The binder covers a patch of strands and loops on UPF0235 protein MNODULE_06625, from Nitrospirota, with a short stretch of helix at one edge. This surface mixes basic, acidic and aromatic side chains. The binder is an antibody Fv with a heavy chain (HC) and a light chain (LC).

Target: MESPFRPYKSGALLHLRVTPNASRDSIEGCVMGMLRLKLRAIPAEGTANAACIRYLSKLFSLPKSRLEIVRGEKFREKWIWFKEVDQSVLNQQLDKILQAAE

Starting binder: VH: QVQLQQSGGGSVKPGGSLKLSCSASGFSITSYIMSWVRQTPEKRLEWVASMLSQSSPFYPDTVKGRFTISRDTVKNIVYLQMSSLRSEDTAMYYCVRNGSNDDYWGQGTTVTVSS VL: DVLLTQTPLSLPVSLGEQASISCRSSQSLLFSSGNSYLEWYLQKPGQSPKLLIYKASNRASGVPDRFSGSGSGTDFTLKISRVEAEDLGIYYCFQYNDFPETFGGGTKLEIK

A model of the two together, with the target as the first chain:
């Protein structure tokens, strides 16, 4: 499985696609190096972005301040900087998260 | 060993085009953010392109619309297509593999744009 | 965009002398963890830039301990305790706190 994380300045960059207006927040897997999420939040004026950051913060047990959208703020496809955490740690956490979901 | 081997530079007249190549070995270019940084004759450094993922190029306004970053994942090569070149584009162009705290830079390729 | 101003532009020194280079940012580079997202690079003659310092004060792998970075927020300093011939070249600060990431204008370290 190709990781959706790449090394990036003092951390890693996550490649992500968000589907808003879902019945629940859920992680839908990783396809071609892109993590897919469903979020309950509606796609209005940053609401989905805030929900995305909250959900990722919970999933990876990192403070919201460690996560920043660097591209794709107005699109479903986003790149999120995970600050001050190694890609290897994030890959291990993601593997556990994905195994628990299936 | 990580290596970035650059080629494709040269001299062109204003309005001309060049395509720079950066051949990577020791890693897959799909696993890293690949960038181009240029150094002017005055020794100023300026970022000019990044490839965040296969379909996600990113450019500053100074080169947007004129420069295109692309890649061949089979040959493991990153390209910079430069069009509508101007004298201010004269620089040493570096291919860069971005990392957490261990960026790797190619040897540089000179581009000269003059009458 | 974040402007990084380096001083001096040129710094002549004698071998074995201490050198001090300043970088001032137009905006704070301080992250909530207490780290400042500033790097220092050295470009030796005929070479590409190499990372020296990340997060303002952490030496990159293989960098001698005569190099030290300090400062926080907006004001940063790179010090070389005893300059050696291999330290000559152009020093750049670089910020990665705000997009787009930007370089300082450079400081040339050269022999008197």
């Amino acid at each position: 499985m190709e990781s959706p994380f790449r090394p990036y300045k003092s951390g890693a960059l996550l490649h992500l696609r968000v589907t808003p207006n879902a019945s629940r927040d859920s992680i839908e897997g990783c396809v071609m190096g892109m993590l897919r999420l469903k979020l309950r939040a509606i796609p209005a004026e940053g609401t989905a972005n805030a929900a995305c950051i909250r959900y990722l913060s919970k999933l990876f047990s990192l403070p919201k301040s460690r996560l920043e959208i660097v591209r794709g703020e107005k699109f479903r496809e986003k790149w999120i900087w995970f600050k001050e955490v190694d890609q290897s740690v994030l890959n291990q956490q993601l593997d556990k998260i994905l195994q628990a979901a299936e | 060993q990580v290596q970035l081997q650059q080629s494709g530079g040269g001299s062109v007249k204003p309005g001309g085009s060049l395509k720079l190549s950066c051949s990577a070995s020791g890693f897959s270019i799909t696993s890293y953010i690949m960038s181009w940084v240029r150094q002017t004759p005055e020794k100023r450094l300026e970022w000019v392109a990044s490839m965040l993922s296969q379909s996600s190029p990113f450019y500053p306004d100074t080169v947007k619309g004129r420069f295109t970053i692309s890649r061949d994942t089979v040959k493991n090569i990153v390209y910079l297509q430069m069009s509508s070149l101007r004298s201010e584009d004269t620089a040493m162009y570096y291919c860069v593999r971005n990392g957490s705290n261990d960026d790797y830079w190619g040897q540089g390729t000179t581009v000269t744009v003059s009458s | 965009d974040v402007l990084l101003t380096q001083t001096p532009l040129s710094l002549p020194v004698s071998l074995g002398e201490q050198a001090s280079i300043s970088c001032r940012s137009s905006q704070s580079l301080l992250f909530s963890s207490g780290n400042s997202y500033l790097e220092w690079y050295l470009q030796k003659p005929g070479q590409s830039p190499k990372l020296l310092i990340y997060k303002a004060s952490n030496r990159a792998s293989g960098v001698p301990d005569r190099f030290s970075g300090s400062g926080s927020g907006t004001d940063f300093t790179l010090k070389i305790s005893r300059v050696e011939a291999e330290d000559l070249g152009i020093y750049y600060c670089f910020q990665y706190n705000d997009f787009p990431e930007t370089f300082g204008g450079g400081t040339k370290l050269e022999i008197k």

Numbering is sequential along each chain, and residues without an HC or LC label belong to the target. All structures and binding outcomes here are computed, with no experimental support. Each mutant is built from and compared with the template, the best design so far.

## Mutant 1

If you try HC Gly99 to Ala with LC Tyr37 to Phe, what do you expect for binding?

Result: A predicted decline. LC Phe37 still rests against Trp81 but lacks the hydroxyl that bonded to Glu84. HC Ala99 gains a backbone hydrogen bond to Lys9, while LC Tyr41 loses its bond to that lysine. Either swap could be responsible.

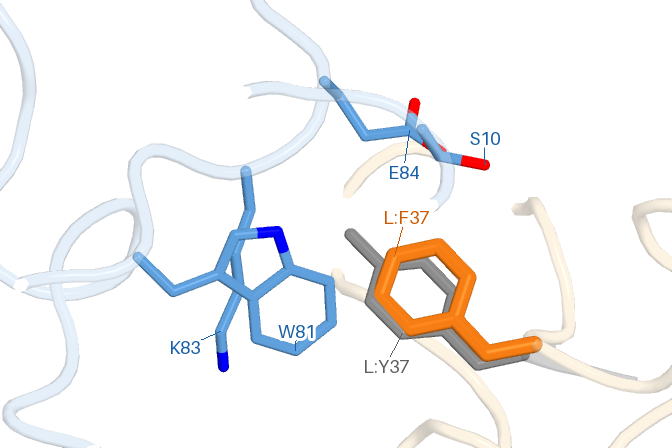
LC Tyr37 to Phe near Trp81 and Glu84, with the old side chain gray, the new one orange and target residues blue. The close-ups each come from a single predicted structure, whose polar contacts are dashed; some don't hold up in repeat predictions, and the text doesn't count them.

## Mutant 2

Is HC Asp103 to Gln with LC Ser33 to Asn harmful or helpful to the complex?

Result: Very harmful, as modelled. Neutral HC Gln103 gives up a salt bridge to Lys9, and LC Asn33 misses the serine's hydrogen bond to Glu84. A new salt bridge from LC Lys55 to Glu84 apparently cannot compensate.

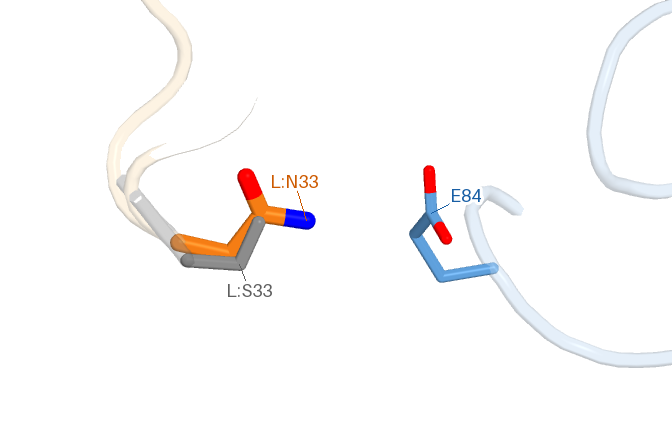
LC Ser33 to Asn beside Glu84.

## Mutant 3

Does HC Leu52 to Phe with HC Ser56 to Lys raise, lower or preserve binding?

Result: It lowers predicted binding sharply, leaving no reliable docking. In the template, HC Leu52 lies against Arg71 and Trp79, which HC Ser56 only grazes. A bulkier ring may crowd this spot, and the arginine may repel a lysine.

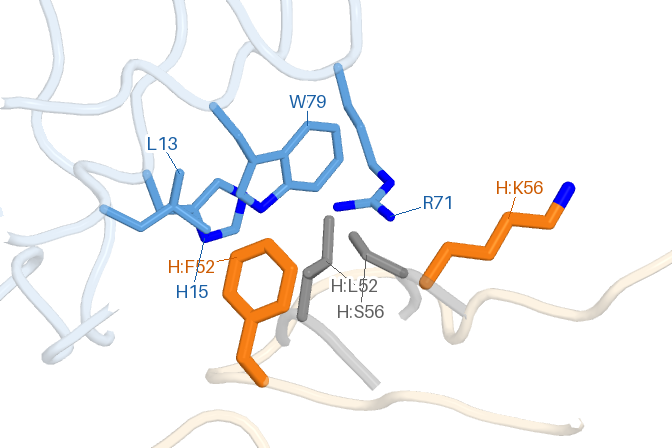
HC Leu52 to Phe and HC Ser56 to Lys near Arg71 and Trp79.

## Mutant 4

What would you anticipate from LC Ser32 to Leu with LC Tyr96 to Met?

Result: A large predicted decline, with the binder's placement uncertain. LC Tyr96 had packed against Lys9 and Trp81 and hydrogen-bonded to Ser10, and flexible methionine may replace that ring poorly. Leucine also adds bulk where LC Ser32 brushed the helix at Ser65.

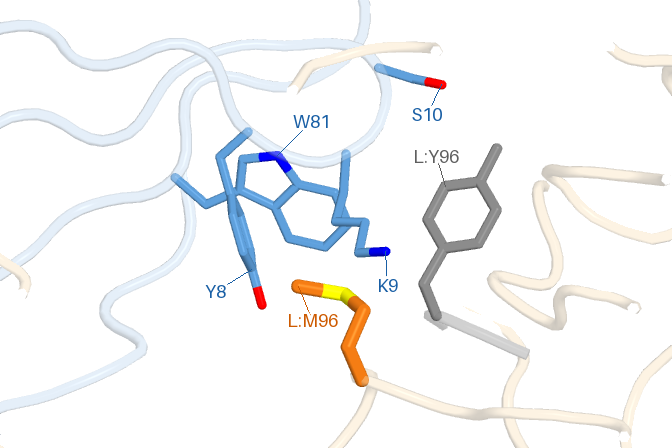
LC Tyr96 to Met among Lys9, Ser10 and Trp81.

## Mutant 5

Does HC Ser100 to Tyr with LC Glu101 to Met help or harm the complex?

Result: It does great harm in the prediction, and no dependable pose emerges. Both original residues hold the same target loop, HC Ser100 backbone to backbone with Ser10 and LC Glu101 by a hydrogen bond to Tyr8. Tyrosine may be too large here, and methionine is a poor hydrogen-bond partner.

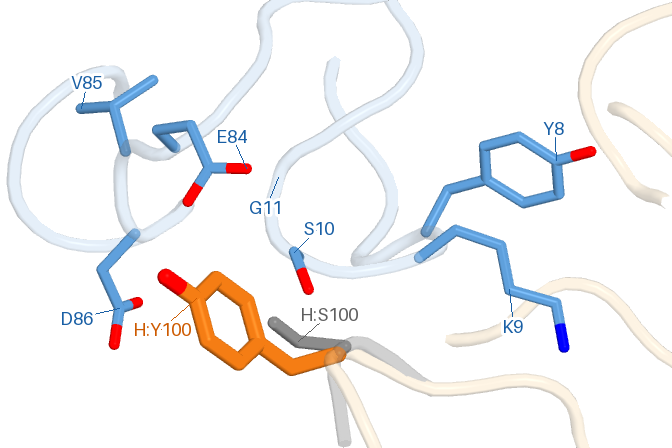
HC Ser100 to Tyr beside the loop from Tyr8 to Gly11.

## Mutant 6

Is binding raised, lowered or preserved by HC Tyr32 to Asn with LC Asn35 to Val?

Result: Lowered, by prediction. HC Asn32 only skims Pro7, where the tyrosine ring had packed, and nonpolar LC Val35 drops the hydrogen bond to Glu84. New bonds to Glu77, Lys9 and Glu84 form elsewhere but seem insufficient.

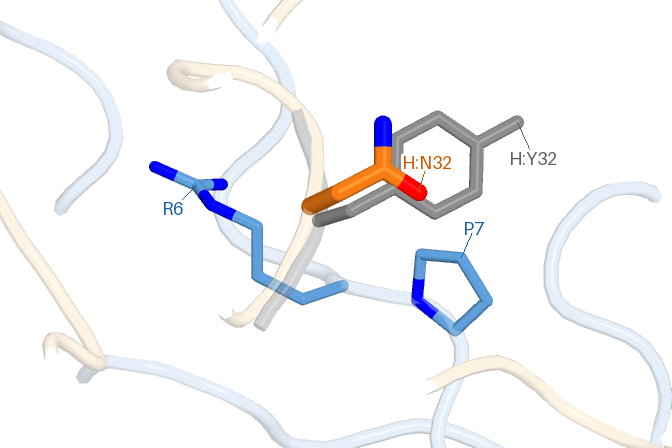
HC Tyr32 to Asn beside Arg6 and Pro7.

## Mutant 7

If you try LC Asn35 to Phe with LC Phe99 to Leu, what happens to binding?

Result: A steep predicted decline, without a trustworthy pose. LC Phe35 cannot offer Glu84 the hydrogen bond that asparagine did, and leucine removes the ring that lay on Val70. Both nonpolar replacements for LC Asn35 come in losing pairs, which suggests that Glu84 prefers a polar neighbour.

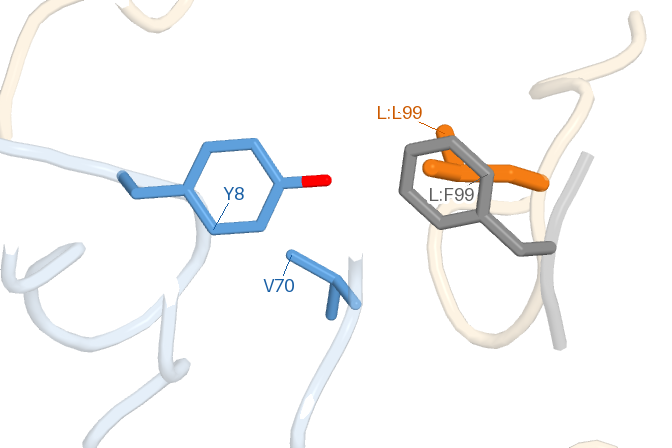
LC Phe99 to Leu near Tyr8 and Val70, laid over the template's pose.

## Mutant 8

Is HC Tyr32 to Val with LC Phe99 to His harmful or helpful?

Result: Very harmful in the model, which cannot place the binder with confidence. Valine removes the ring on Pro7, and histidine puts a smaller, more polar ring where phenylalanine met Val70. Both positions may need broad aromatic faces, though neither is tested alone.

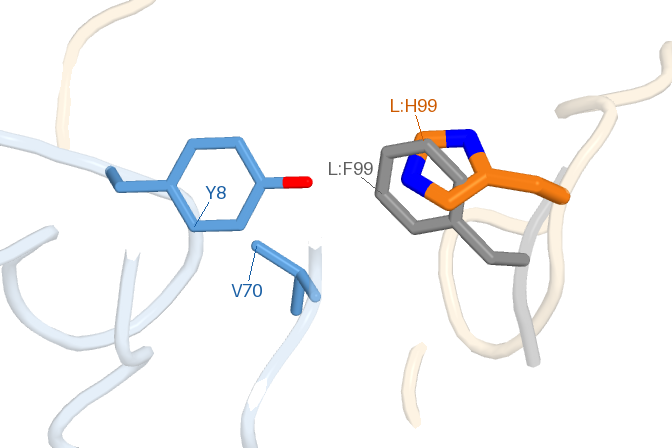
LC Phe99 to His near Tyr8 and Val70, laid over the template's pose.

## Mutant 9

Does HC Thr30 to Asn with LC Tyr37 to Phe raise, lower or preserve binding?

Result: It roughly preserves predicted binding, and the template stays. HC Asn30 keeps the bond to Arg6, which uses the binder's backbone. LC Phe37 again loses the Glu84 hydrogen bond but keeps its packing. The hydroxyl looks dispensable, shifting suspicion in mutant 1 toward HC Ala99.

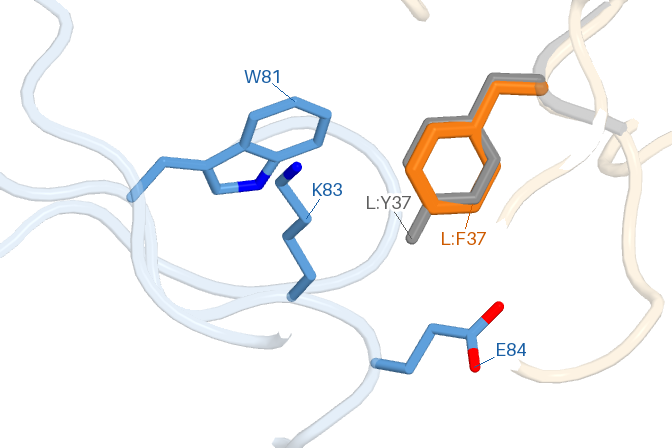
LC Tyr37 to Phe near Trp81, Lys83 and Glu84.

## Mutant 10

What would you anticipate from HC Pro57 to Ile with LC Tyr37 to His?

Result: A predicted improvement, and both swaps enter the template. Each loses contacts: HC Ile57 drops the backbone bond to Arg71, and LC His37 keeps Trp81 but leaves Glu84. However, HC Phe58 takes over from HC Leu52 against Trp79, and HC Ser100 adds hydrogen bonds to Lys9 and Ser10. The benefit may come from this reseating.

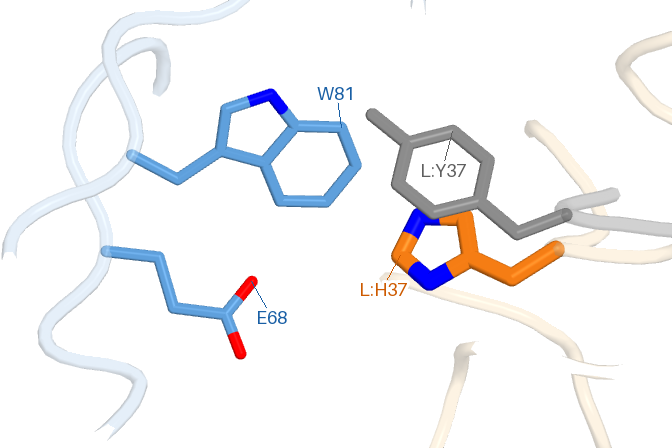
LC Tyr37 to His near Glu68 and Trp81, with the two binders superimposed.

## Mutant 11

Does HC Ser31 to Asp with HC Asn98 to Val help or harm the complex?

Result: It helps, by prediction, and both swaps are carried forward. The contacts do not explain why: both positions touch the target only lightly before and after, and HC Ser100 loses one bond to Ser10. Aspartate may suit nearby Arg6 without forming a salt bridge, and valine may suit Pro7 and Tyr8.

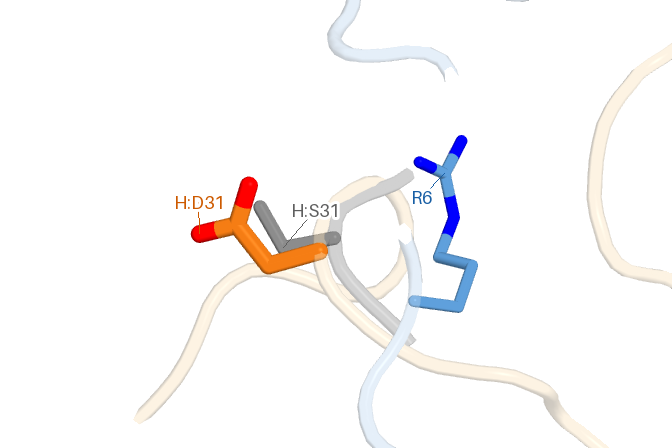
HC Ser31 to Asp near Arg6.

## Mutant 12

Is binding raised, lowered or preserved by HC Leu52 to His with LC Tyr96 to Phe?

Result: Roughly preserved in the model, so the template stands. HC His52 retains the backbone bond that leucine now makes to Arg6, though it loses the packing on Leu13. LC Phe96 sits against Lys9 and Trp81 as tyrosine does, suggesting that the ring matters more than its hydroxyl.

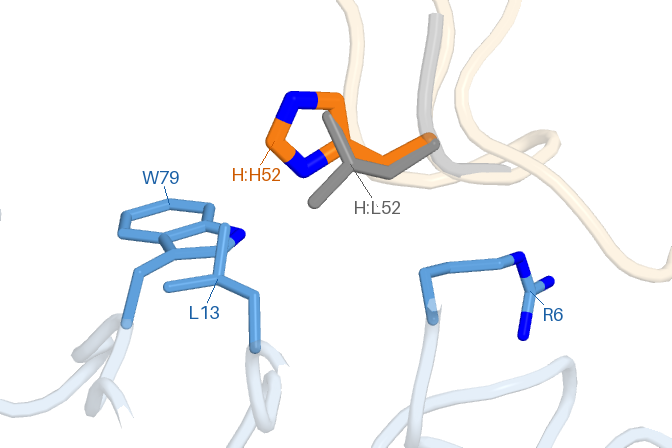
HC Leu52 to His near Arg6, Leu13 and Trp79.

## Mutant 13

If you try HC Ser55 to Thr with LC His37 to Glu, what do you expect?

Result: Essentially no predicted change, and neither swap is kept. HC Thr55, like the serine, makes only glancing contact around Glu77. LC Glu37 still leans on Trp81, so this position apparently does not require a ring.

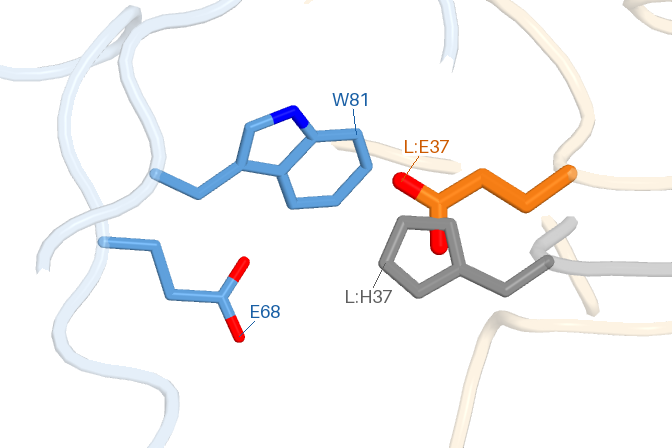
LC His37 to Glu near Glu68 and Trp81.

## Mutant 14

Is HC Thr30 to Glu with HC Leu52 to Arg harmful or helpful?

Result: Very harmful by prediction, with no credible docking. Both original residues bond to Arg6 through their backbones, and HC Leu52 also contacts Leu13. A long, positive arginine plausibly fits badly between those two, although the glutamate may share the blame.

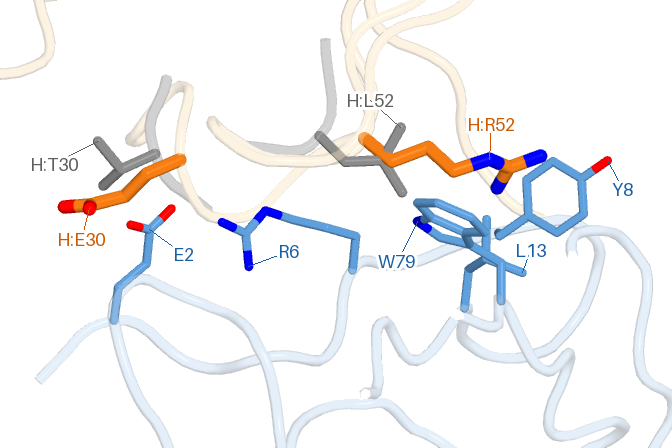
HC Leu52 to Arg and HC Thr30 to Glu near Arg6 and Leu13, laid over the template's pose.

## Mutant 15

Does HC Ile33 to Val with LC Phe31 to Gly raise, lower or preserve binding?

Result: It raises predicted binding, and both swaps are kept. HC Val33 gives up packing on Arg6 and Tyr8, and LC Gly31 gives up packing on Glu68 and Lys83. Meanwhile, LC Ser32 gains hydrogen bonds to Lys83 and the Ser65 backbone, and HC Ser100 regains its bond to Ser10. Trimming bulk may let these loops settle closer.

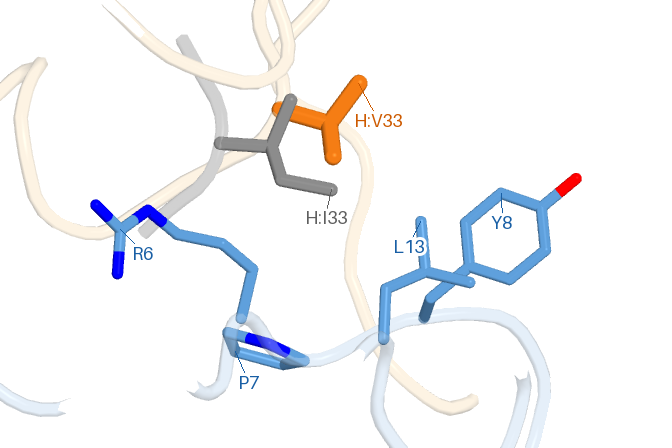
HC Ile33 to Val near Arg6, Tyr8 and Leu13.

## What the target wants

Mutant 15 is the best design overall, with a confidently modelled interface and predicted binding far better than at the start. It combines the swaps of mutants 10, 11 and 15.

Final binder: VH: QVQLQQSGGGSVKPGGSLKLSCSASGFSITDYVMSWVRQTPEKRLEWVASMLSQSSIFYPDTVKGRFTISRDTVKNIVYLQMSSLRSEDTAMYYCVRVGSNDDYWGQGTTVTVSS VL: DVLLTQTPLSLPVSLGEQASISCRSSQSLLGSSGNSHLEWYLQKPGQSPKLLIYKASNRASGVPDRFSGSGSGTDFTLKISRVEAEDLGIYYCFQYNDFPETFGGGTKLEIK

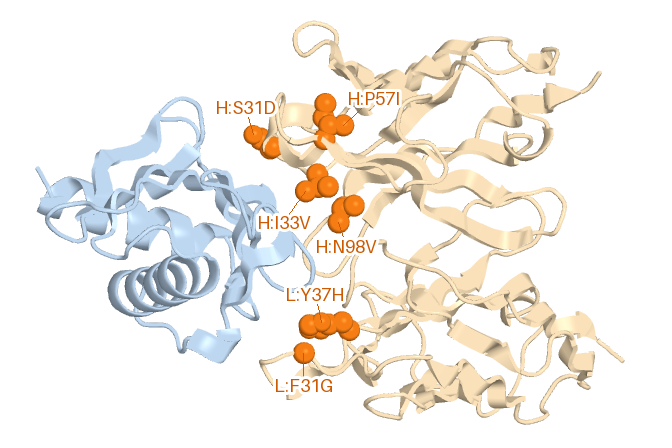
The final complex, with the target pale blue, the binder pale orange and the changed side chains as orange spheres.

The predictions favor a close polar grip on the Tyr8 to Ser10 loop: small HC Gly99 and HC Ser100 for backbone bonds, LC Glu39 for a salt bridge to Lys9, and LC Glu101 for a hydrogen bond to Tyr8. Polar LC Ser32 suits Ser65 and Lys83, while LC Asn35 and LC Lys55 complement Glu84.

They also favor aromatic rings at HC Tyr32 against Pro7, LC Tyr96 against Lys9 and Trp81, and LC Phe99, which ends up against Arg71. HC Leu52, beside Leu13 and Trp79, seems to need moderate size, with histidine tolerated. LC position 37 accepts varied side chains, and smaller residues do well together at HC position 33 and LC position 31.

Since every swap comes in a pair, individual effects remain inferences. With that caution, the predictions argue against losing those rings, neutralizing HC Asp103, making LC Asn35 nonpolar, enlarging HC Ser100 or LC Ser32, and putting phenylalanine or arginine in place of HC Leu52.